One lysine stands out on our target, a cupin domain protein from Myxococcales. It reaches from a strand to offer hydrogen bonds to both the last helix and the tail of an 86-residue minibinder.

Here is the target: MNEPLEITPETFHGWQLDPIIDELLASEPTSREGKSARTLAKTPALTVVLTVLRQGQQLHEHRAPAPALVVPLRGEVVFEHDNESATVGVDGRQVLAMGQGQTHRVEARTDSAFLLVLGPRQ

And here is the starting binder: SKKEEEELSALEFELYQMASSPSADVNKIIKAAEKKLKKFEKEGASKKVLKKLKKYIKELKKYKKNPKKYGKLADFVFSLFFLPSN

Folding the sequences together gives this model.
Amino acid sequence: MNEPLEITPETFHGWQLDPIIDELLASEPTSREGKSARTLAKTPALTVVLTVLRQGQQLHEHRAPAPALVVPLRGEVVFEHDNESATVGVDGRQVLAMGQGQTHRVEARTDSAFLLVLGPRQ
Amino acid sequence: SKKEEEELSALEFELYQMASSPSADVNKIIKAAEKKLKKFEKEGASKKVLKKLKKYIKELKKYKKNPKKYGKLADFVFSLFFLPSN
């Protein structure tokens, strides 16, 4: 089931993320570009996206489109903003919050997976 | 300018919302992006903003030509706007 879940007051849904991460890491876009994403859930107030990066993948500087949490599921990724860095890694249980509009660059130190949880735009 | 970059960021999020809806239509997304490009051009927006938006339109047109190659529209759009790479 690849359609994003619309979360309503009737929703009660659990994901098994490991098979999805394995699928994304083996996928053609990830092989070709070193990255891919899957939108898991979307409501007016909440967007949840599963993202995978191959080791060494770098994301160019760009802005956070909404208030965001970055929650690690596998491996370790470094986020940089204005010469400050934050490690987001599963072994260290490191979570990052980013405000809307913050510029950031990203580098995956390992094959990595994380959830991006986006709030509403402010 | 900073205001133009904020407007582009708002557009990116809006287009992603359109791409992730059940009634998503890549043609409407391209049209919305082209309309905003014309407005930015008339207002004399920076070359950086224009270049980004032109790149987005080019990539969306590639998707339109071969959607099965690129997968789900929402995932393609998210990666294009929010996971920029070399």

Every complex we discuss is modelled, and every outcome is a prediction, not a measurement. That lysine is target Lys35. From here on, residues belong to the binder unless I assign them to the target.

## Candidate 1: position 20

Were the binder to take on p.Ser20Gly, the predicted result would be a large loss of binding. Ser20, in helix 1, rests against target Lys42. With glycine the binder docks differently, and this position only grazes target Glu61 and His62. Glycine's flexibility may weaken the helix.

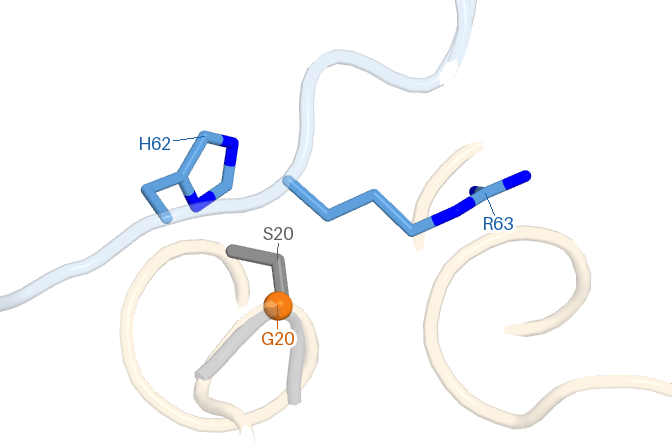
Here is p.Ser20Gly near target His62 and Arg63, with the old binder laid onto the new pose (old side chain gray, new residue orange, target blue). The close-ups each come from a single predicted structure, whose polar contacts are dashed; the text counts only contacts that most of the models share.

## Candidate 2: position 83

In the model, p.Leu83Phe probably impairs binding. Leu83, in the tail, nestles against target Thr51 and Leu59 while its backbone hydrogen-bonds to target Lys35. Phenylalanine keeps these contacts and reaches target Leu53 and Phe114, but Ser85 loses its bond to the lysine. Perhaps the ring crowds the tail.

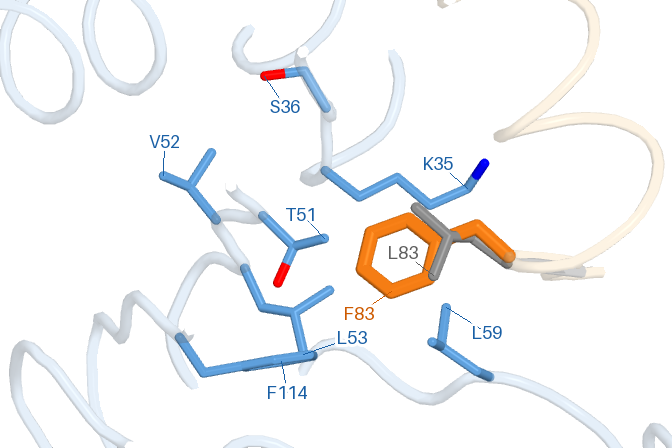
We see p.Leu83Phe among target Lys35, Thr51, Leu53, Leu59 and Phe114.

## Candidate 3: position 83

Carrying p.Leu83Val, the binder is predicted to bind far worse than the best design so far. It has no reliable placement. Valine is still hydrophobic, but may be too short to reach where leucine does.

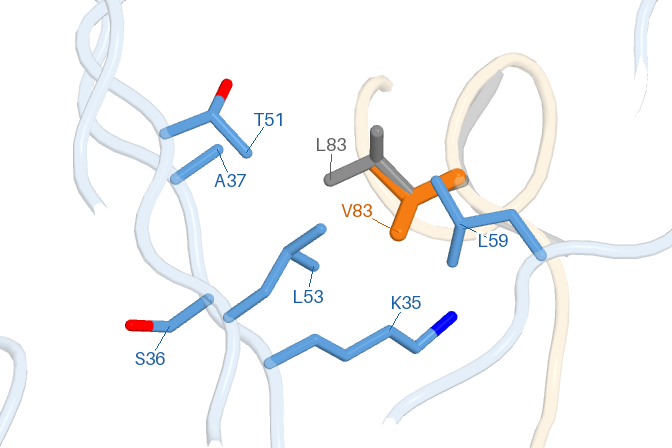
The earlier pose places p.Leu83Val near target Lys35, Thr51 and Leu59.

## Candidate 4: position 16

The p.Tyr16Ile variant, modelled with the target, is seemingly a weaker binder. From helix 1, Tyr16 hydrogen-bonds to target Thr39 and leans on target Thr47. Isoleucine, lacking both ring and hydroxyl, holds no lasting contact. New bonds from Glu6 and Gln17 apparently cannot compensate.

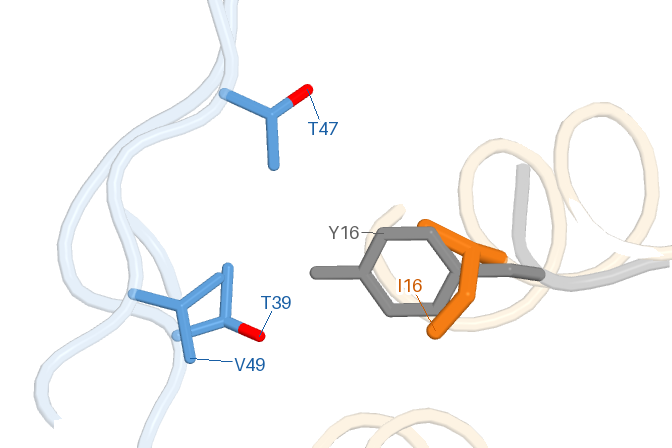
This is p.Tyr16Ile beside target Thr39, Thr47 and Val49.

## Candidate 5: position 72

With p.Lys72Trp, we would expect a large loss of binding. Lys72, in a loop, touches target Asn2 and forms a salt bridge with target Glu3. With tryptophan the docking becomes uncertain, suggesting that a bulky ring suits this polar spot poorly.

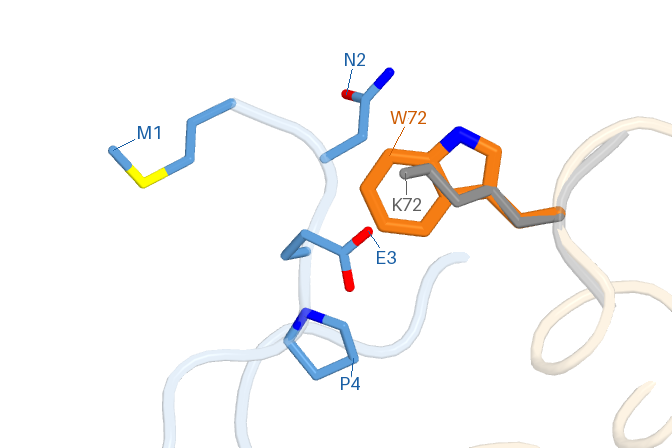
Laid onto the earlier pose, p.Lys72Trp appears beside target Met1 through Pro4.

## Candidate 6: positions 6, 74 and 84

Together, p.Glu6Tyr, p.Ala74His and p.Pro84Asn probably impair binding, by this prediction. The binder sits differently. Position 6 leaves the edge of target Arg121 to hydrogen-bond with target Glu23, and position 74 moves from near target Thr39 onto target Arg63. Position 84 gives up target His60 and His62. We cannot apportion the blame.

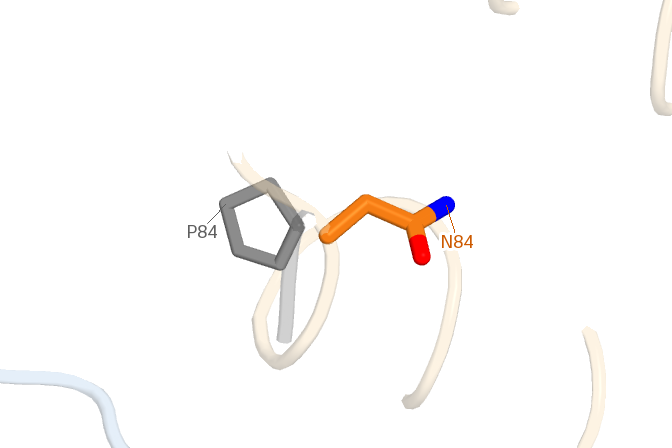
This view shows p.Pro84Asn, the old binder laid onto the new pose, with no target residue close enough to draw.

## Candidate 7: positions 10, 13 and 83

Carrying p.Ala10Val, p.Phe13Trp and p.Leu83Asn, the binder is computed to bind far worse. Previously Ala10 skimmed target Arg121, and Phe13 lay against target Pro65, Ala66 and Arg121. Now no dependable complex emerges. A polar amide in leucine's place is one suspect, though the helix substitutions could matter too.

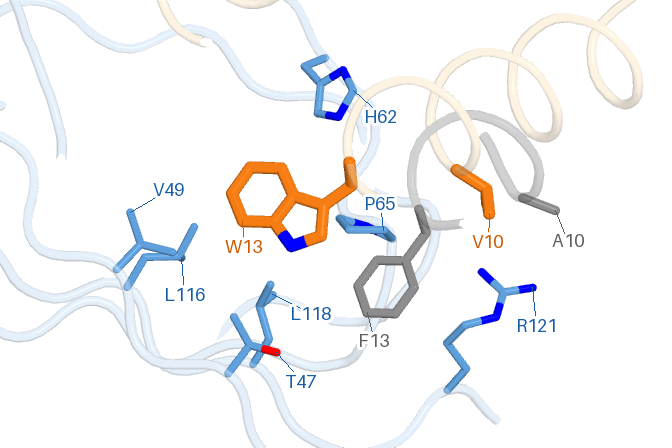
Here are p.Phe13Trp and p.Ala10Val, with target residues including Pro65, Leu118 and Arg121.

## Candidate 8: position 78

The modelled p.Phe78Glu variant seems a much weaker binder. Phe78, in helix 4, covers target Ala37, Val49 and Leu116. The variant finds no convincing position, plausibly because burying a charge on this hydrophobic patch is costly.

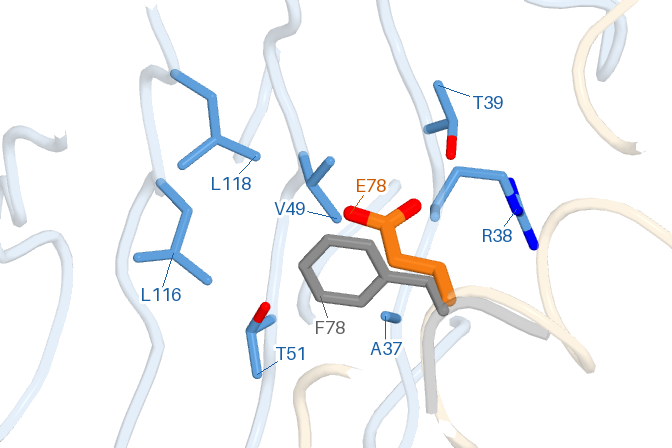
The earlier pose sets p.Phe78Glu against target Ala37, Val49 and Leu116.

## Candidate 9: position 86

Were the binder to adopt p.Asn86Gln, predicted binding would stay about the same. The terminal residue loses its backbone hydrogen bond to target His60, and Ser85 loses its bond to target Lys35. Both look dispensable, so the Ser85 bond alone hardly explains the second candidate. We keep asparagine.

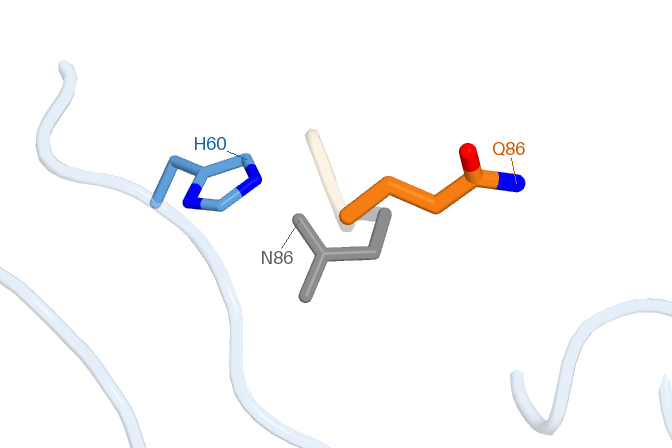
We see p.Asn86Gln next to target His60.

## Candidate 10: position 82

By computation, p.Phe82Tyr probably impairs binding severely. Phe82, in helix 4, presses on target Pro65, and its backbone bonds to target His62. With tyrosine the binder shifts, this residue meets target Thr47 and Val49 instead, and Asp75 loses its salt bridge. The original site may not accommodate a hydroxyl.

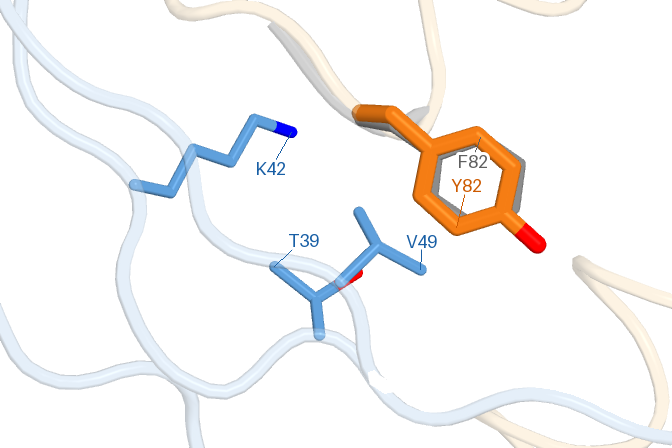
With the old binder laid onto the new pose, p.Phe82Tyr appears near target Thr39, Lys42 and Val49.

## Candidate 11: position 16

Carrying p.Tyr16Lys, the binder is expected to bind far worse than the best design so far. No trustworthy docking remains. As with isoleucine, the likely problem is losing the ring and hydroxyl that engage the target's threonines.

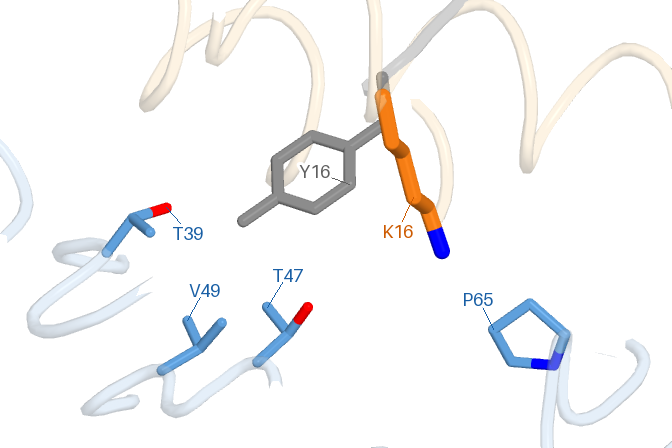
On the earlier pose, p.Tyr16Lys is shown with target Thr39, Thr47, Val49 and Pro65.

## Candidate 12: position 75

The p.Asp75Gln variant, once modelled, looks a far weaker binder. Asp75, in helix 4, forms a salt bridge with target Arg38 and hydrogen-bonds to the backbone of target Thr39. Glutamine leaves the placement unresolved. Presumably a short, charged side chain is needed to do both jobs.

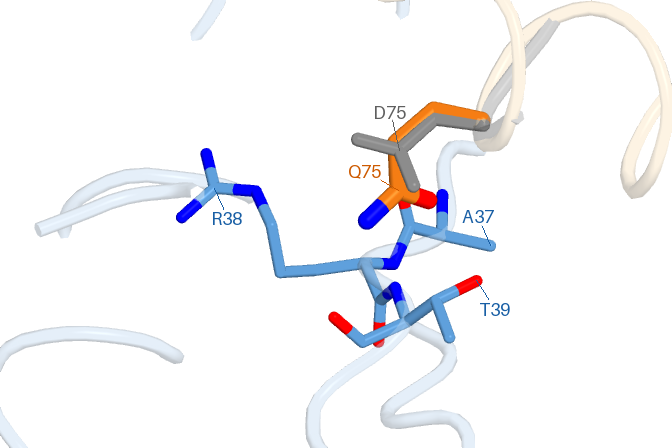
The earlier pose puts p.Asp75Gln beside target Ala37, Arg38 and Thr39.

## Candidate 13: position 17

Were the binder to take on p.Gln17Ser, the predicted result would be improved binding. This helix 1 position keeps its hydrogen bond to target Lys42 but stops lying against it, and Tyr16 now does so. The shorter side chain may make room for the ring. We carry Ser17 forward.

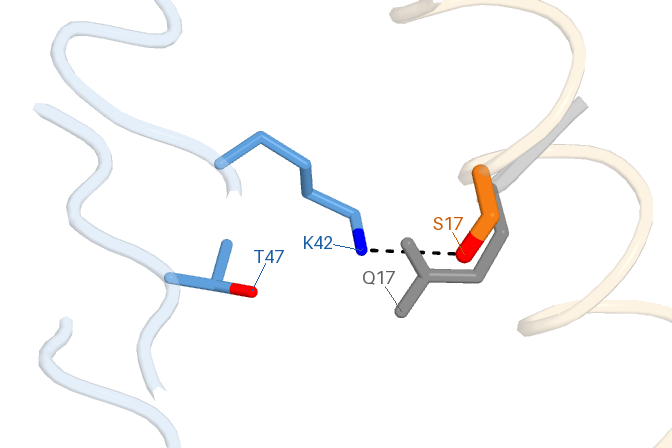
Here is p.Gln17Ser with target Lys42 and Thr47.

## Candidate 14: position 84

On this new background, p.Pro84Asn probably impairs binding, the model says. The tail keeps its backbone-to-backbone bond with target His60, and Ser85 gains a bond there, but proline's snug fit against target His60 and His62 disappears. That fit, or proline's rigidity, seems to matter more.

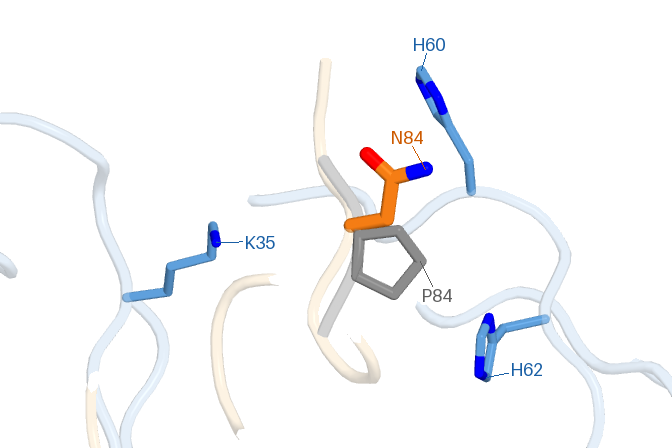
We see p.Pro84Asn with target Lys35, His60 and His62.

## Candidate 15: positions 20, 72 and 79

Carrying p.Ser20Ala, p.Lys72Asn and p.Ser79Asn, the binder is predicted to bind better than the best design so far. In that design, Lys72 only brushes target Met1, and Ser79, in helix 4, scarcely reaches target Lys35. Now Asn72 hydrogen-bonds to the backbone of target Asn2, and Asn79 engages both side chain and backbone of target Lys35. Ala20, well suited to a helix, stays against target Lys42. No single substitution can claim the gain, and we keep all three.

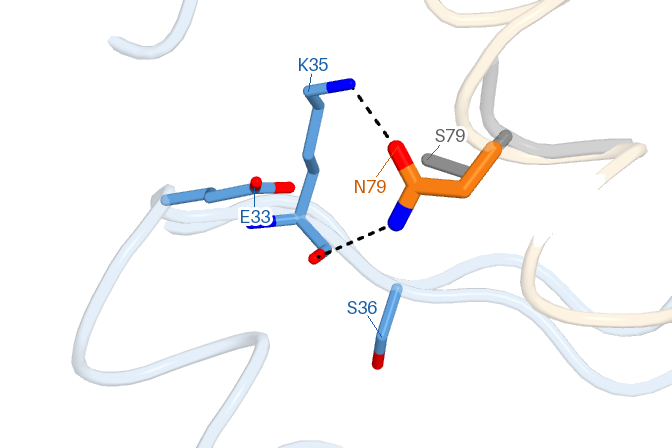
This is p.Ser79Asn beside target Glu33, Lys35 and Ser36.

## Candidate 16: positions 9, 20 and 83

The variant with p.Ser9Tyr, p.Ala20Tyr and p.Leu83Gln, modelled with the target, seems a much weaker binder. It cannot be placed with confidence. Ser9 had only skirted target Pro65 and Arg121. Tyrosine might crowd that spot or target Lys42, and glutamine makes leucine's position polar, but we cannot separate these effects.

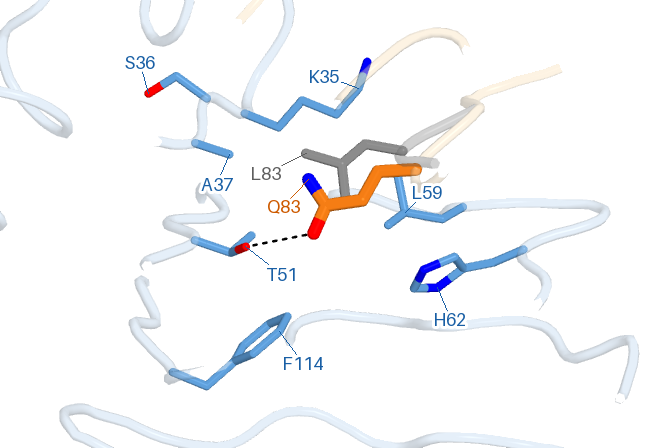
Here is p.Leu83Gln among target Lys35, Thr51, Leu59 and Phe114.

## Candidate 17: position 69

With p.Lys69Gly, we would expect improved binding. This loop lysine has no regular partner, and glycine merely grazes target Glu28 and Pro29. But the Lys68 backbone now bonds to target Arg32, while Tyr70 meets target Pro29 and hydrogen-bonds to target Glu33. Glycine may let the loop bend toward that target helix. We keep it.

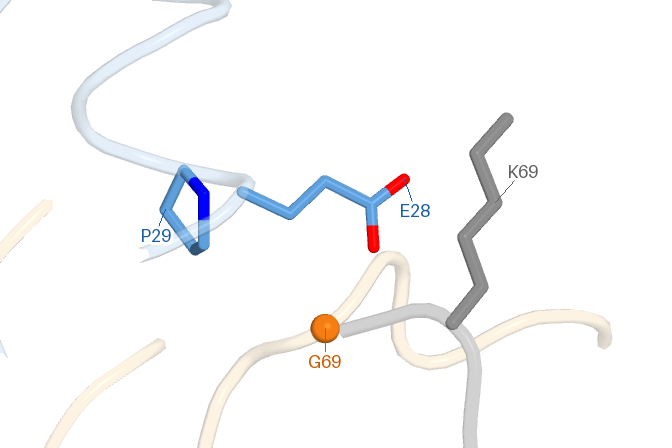
With the old binder laid onto the new pose, p.Lys69Gly appears near target Glu28 and Pro29.

## What this target wants

The best design overall carries p.Gln17Ser, p.Ser20Ala, p.Lys69Gly, p.Lys72Asn and p.Ser79Asn. It is predicted to bind far better than the start, through a confidently modelled interface.

Its sequence is: SKKEEEELSALEFELYSMAASPSADVNKIIKAAEKKLKKFEKEGASKKVLKKLKKYIKELKKYKKNPKGYGNLADFVFNLFFLPSN

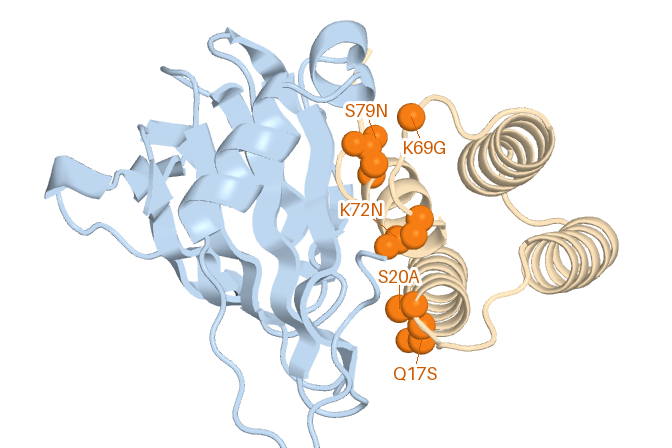
The whole final complex shows the target in pale blue, the binder in pale orange and the substituted side chains as orange spheres.

The predictions favor a closely fitted hydrophobic core: Phe78 over target Ala37, Val49 and Leu116, Phe82 against target Pro65, Leu83 against target Thr51 and Leu59, and Pro84 beside the target's histidines. Around it, they favor a short acid at 75 for target Arg38 and tyrosine at 16 for target Thr39.

At the rim, they favor serine at 17 facing target Lys42 and glycine in the loop at 69, along with alanine at 20 and asparagines at 72 and 79, those three judged only as a group. They disfavor an acid at 78, a hydroxyl on the ring at 82, a larger or smaller replacement for Leu83, a bulky ring at 72, and glycine in the helix at 20.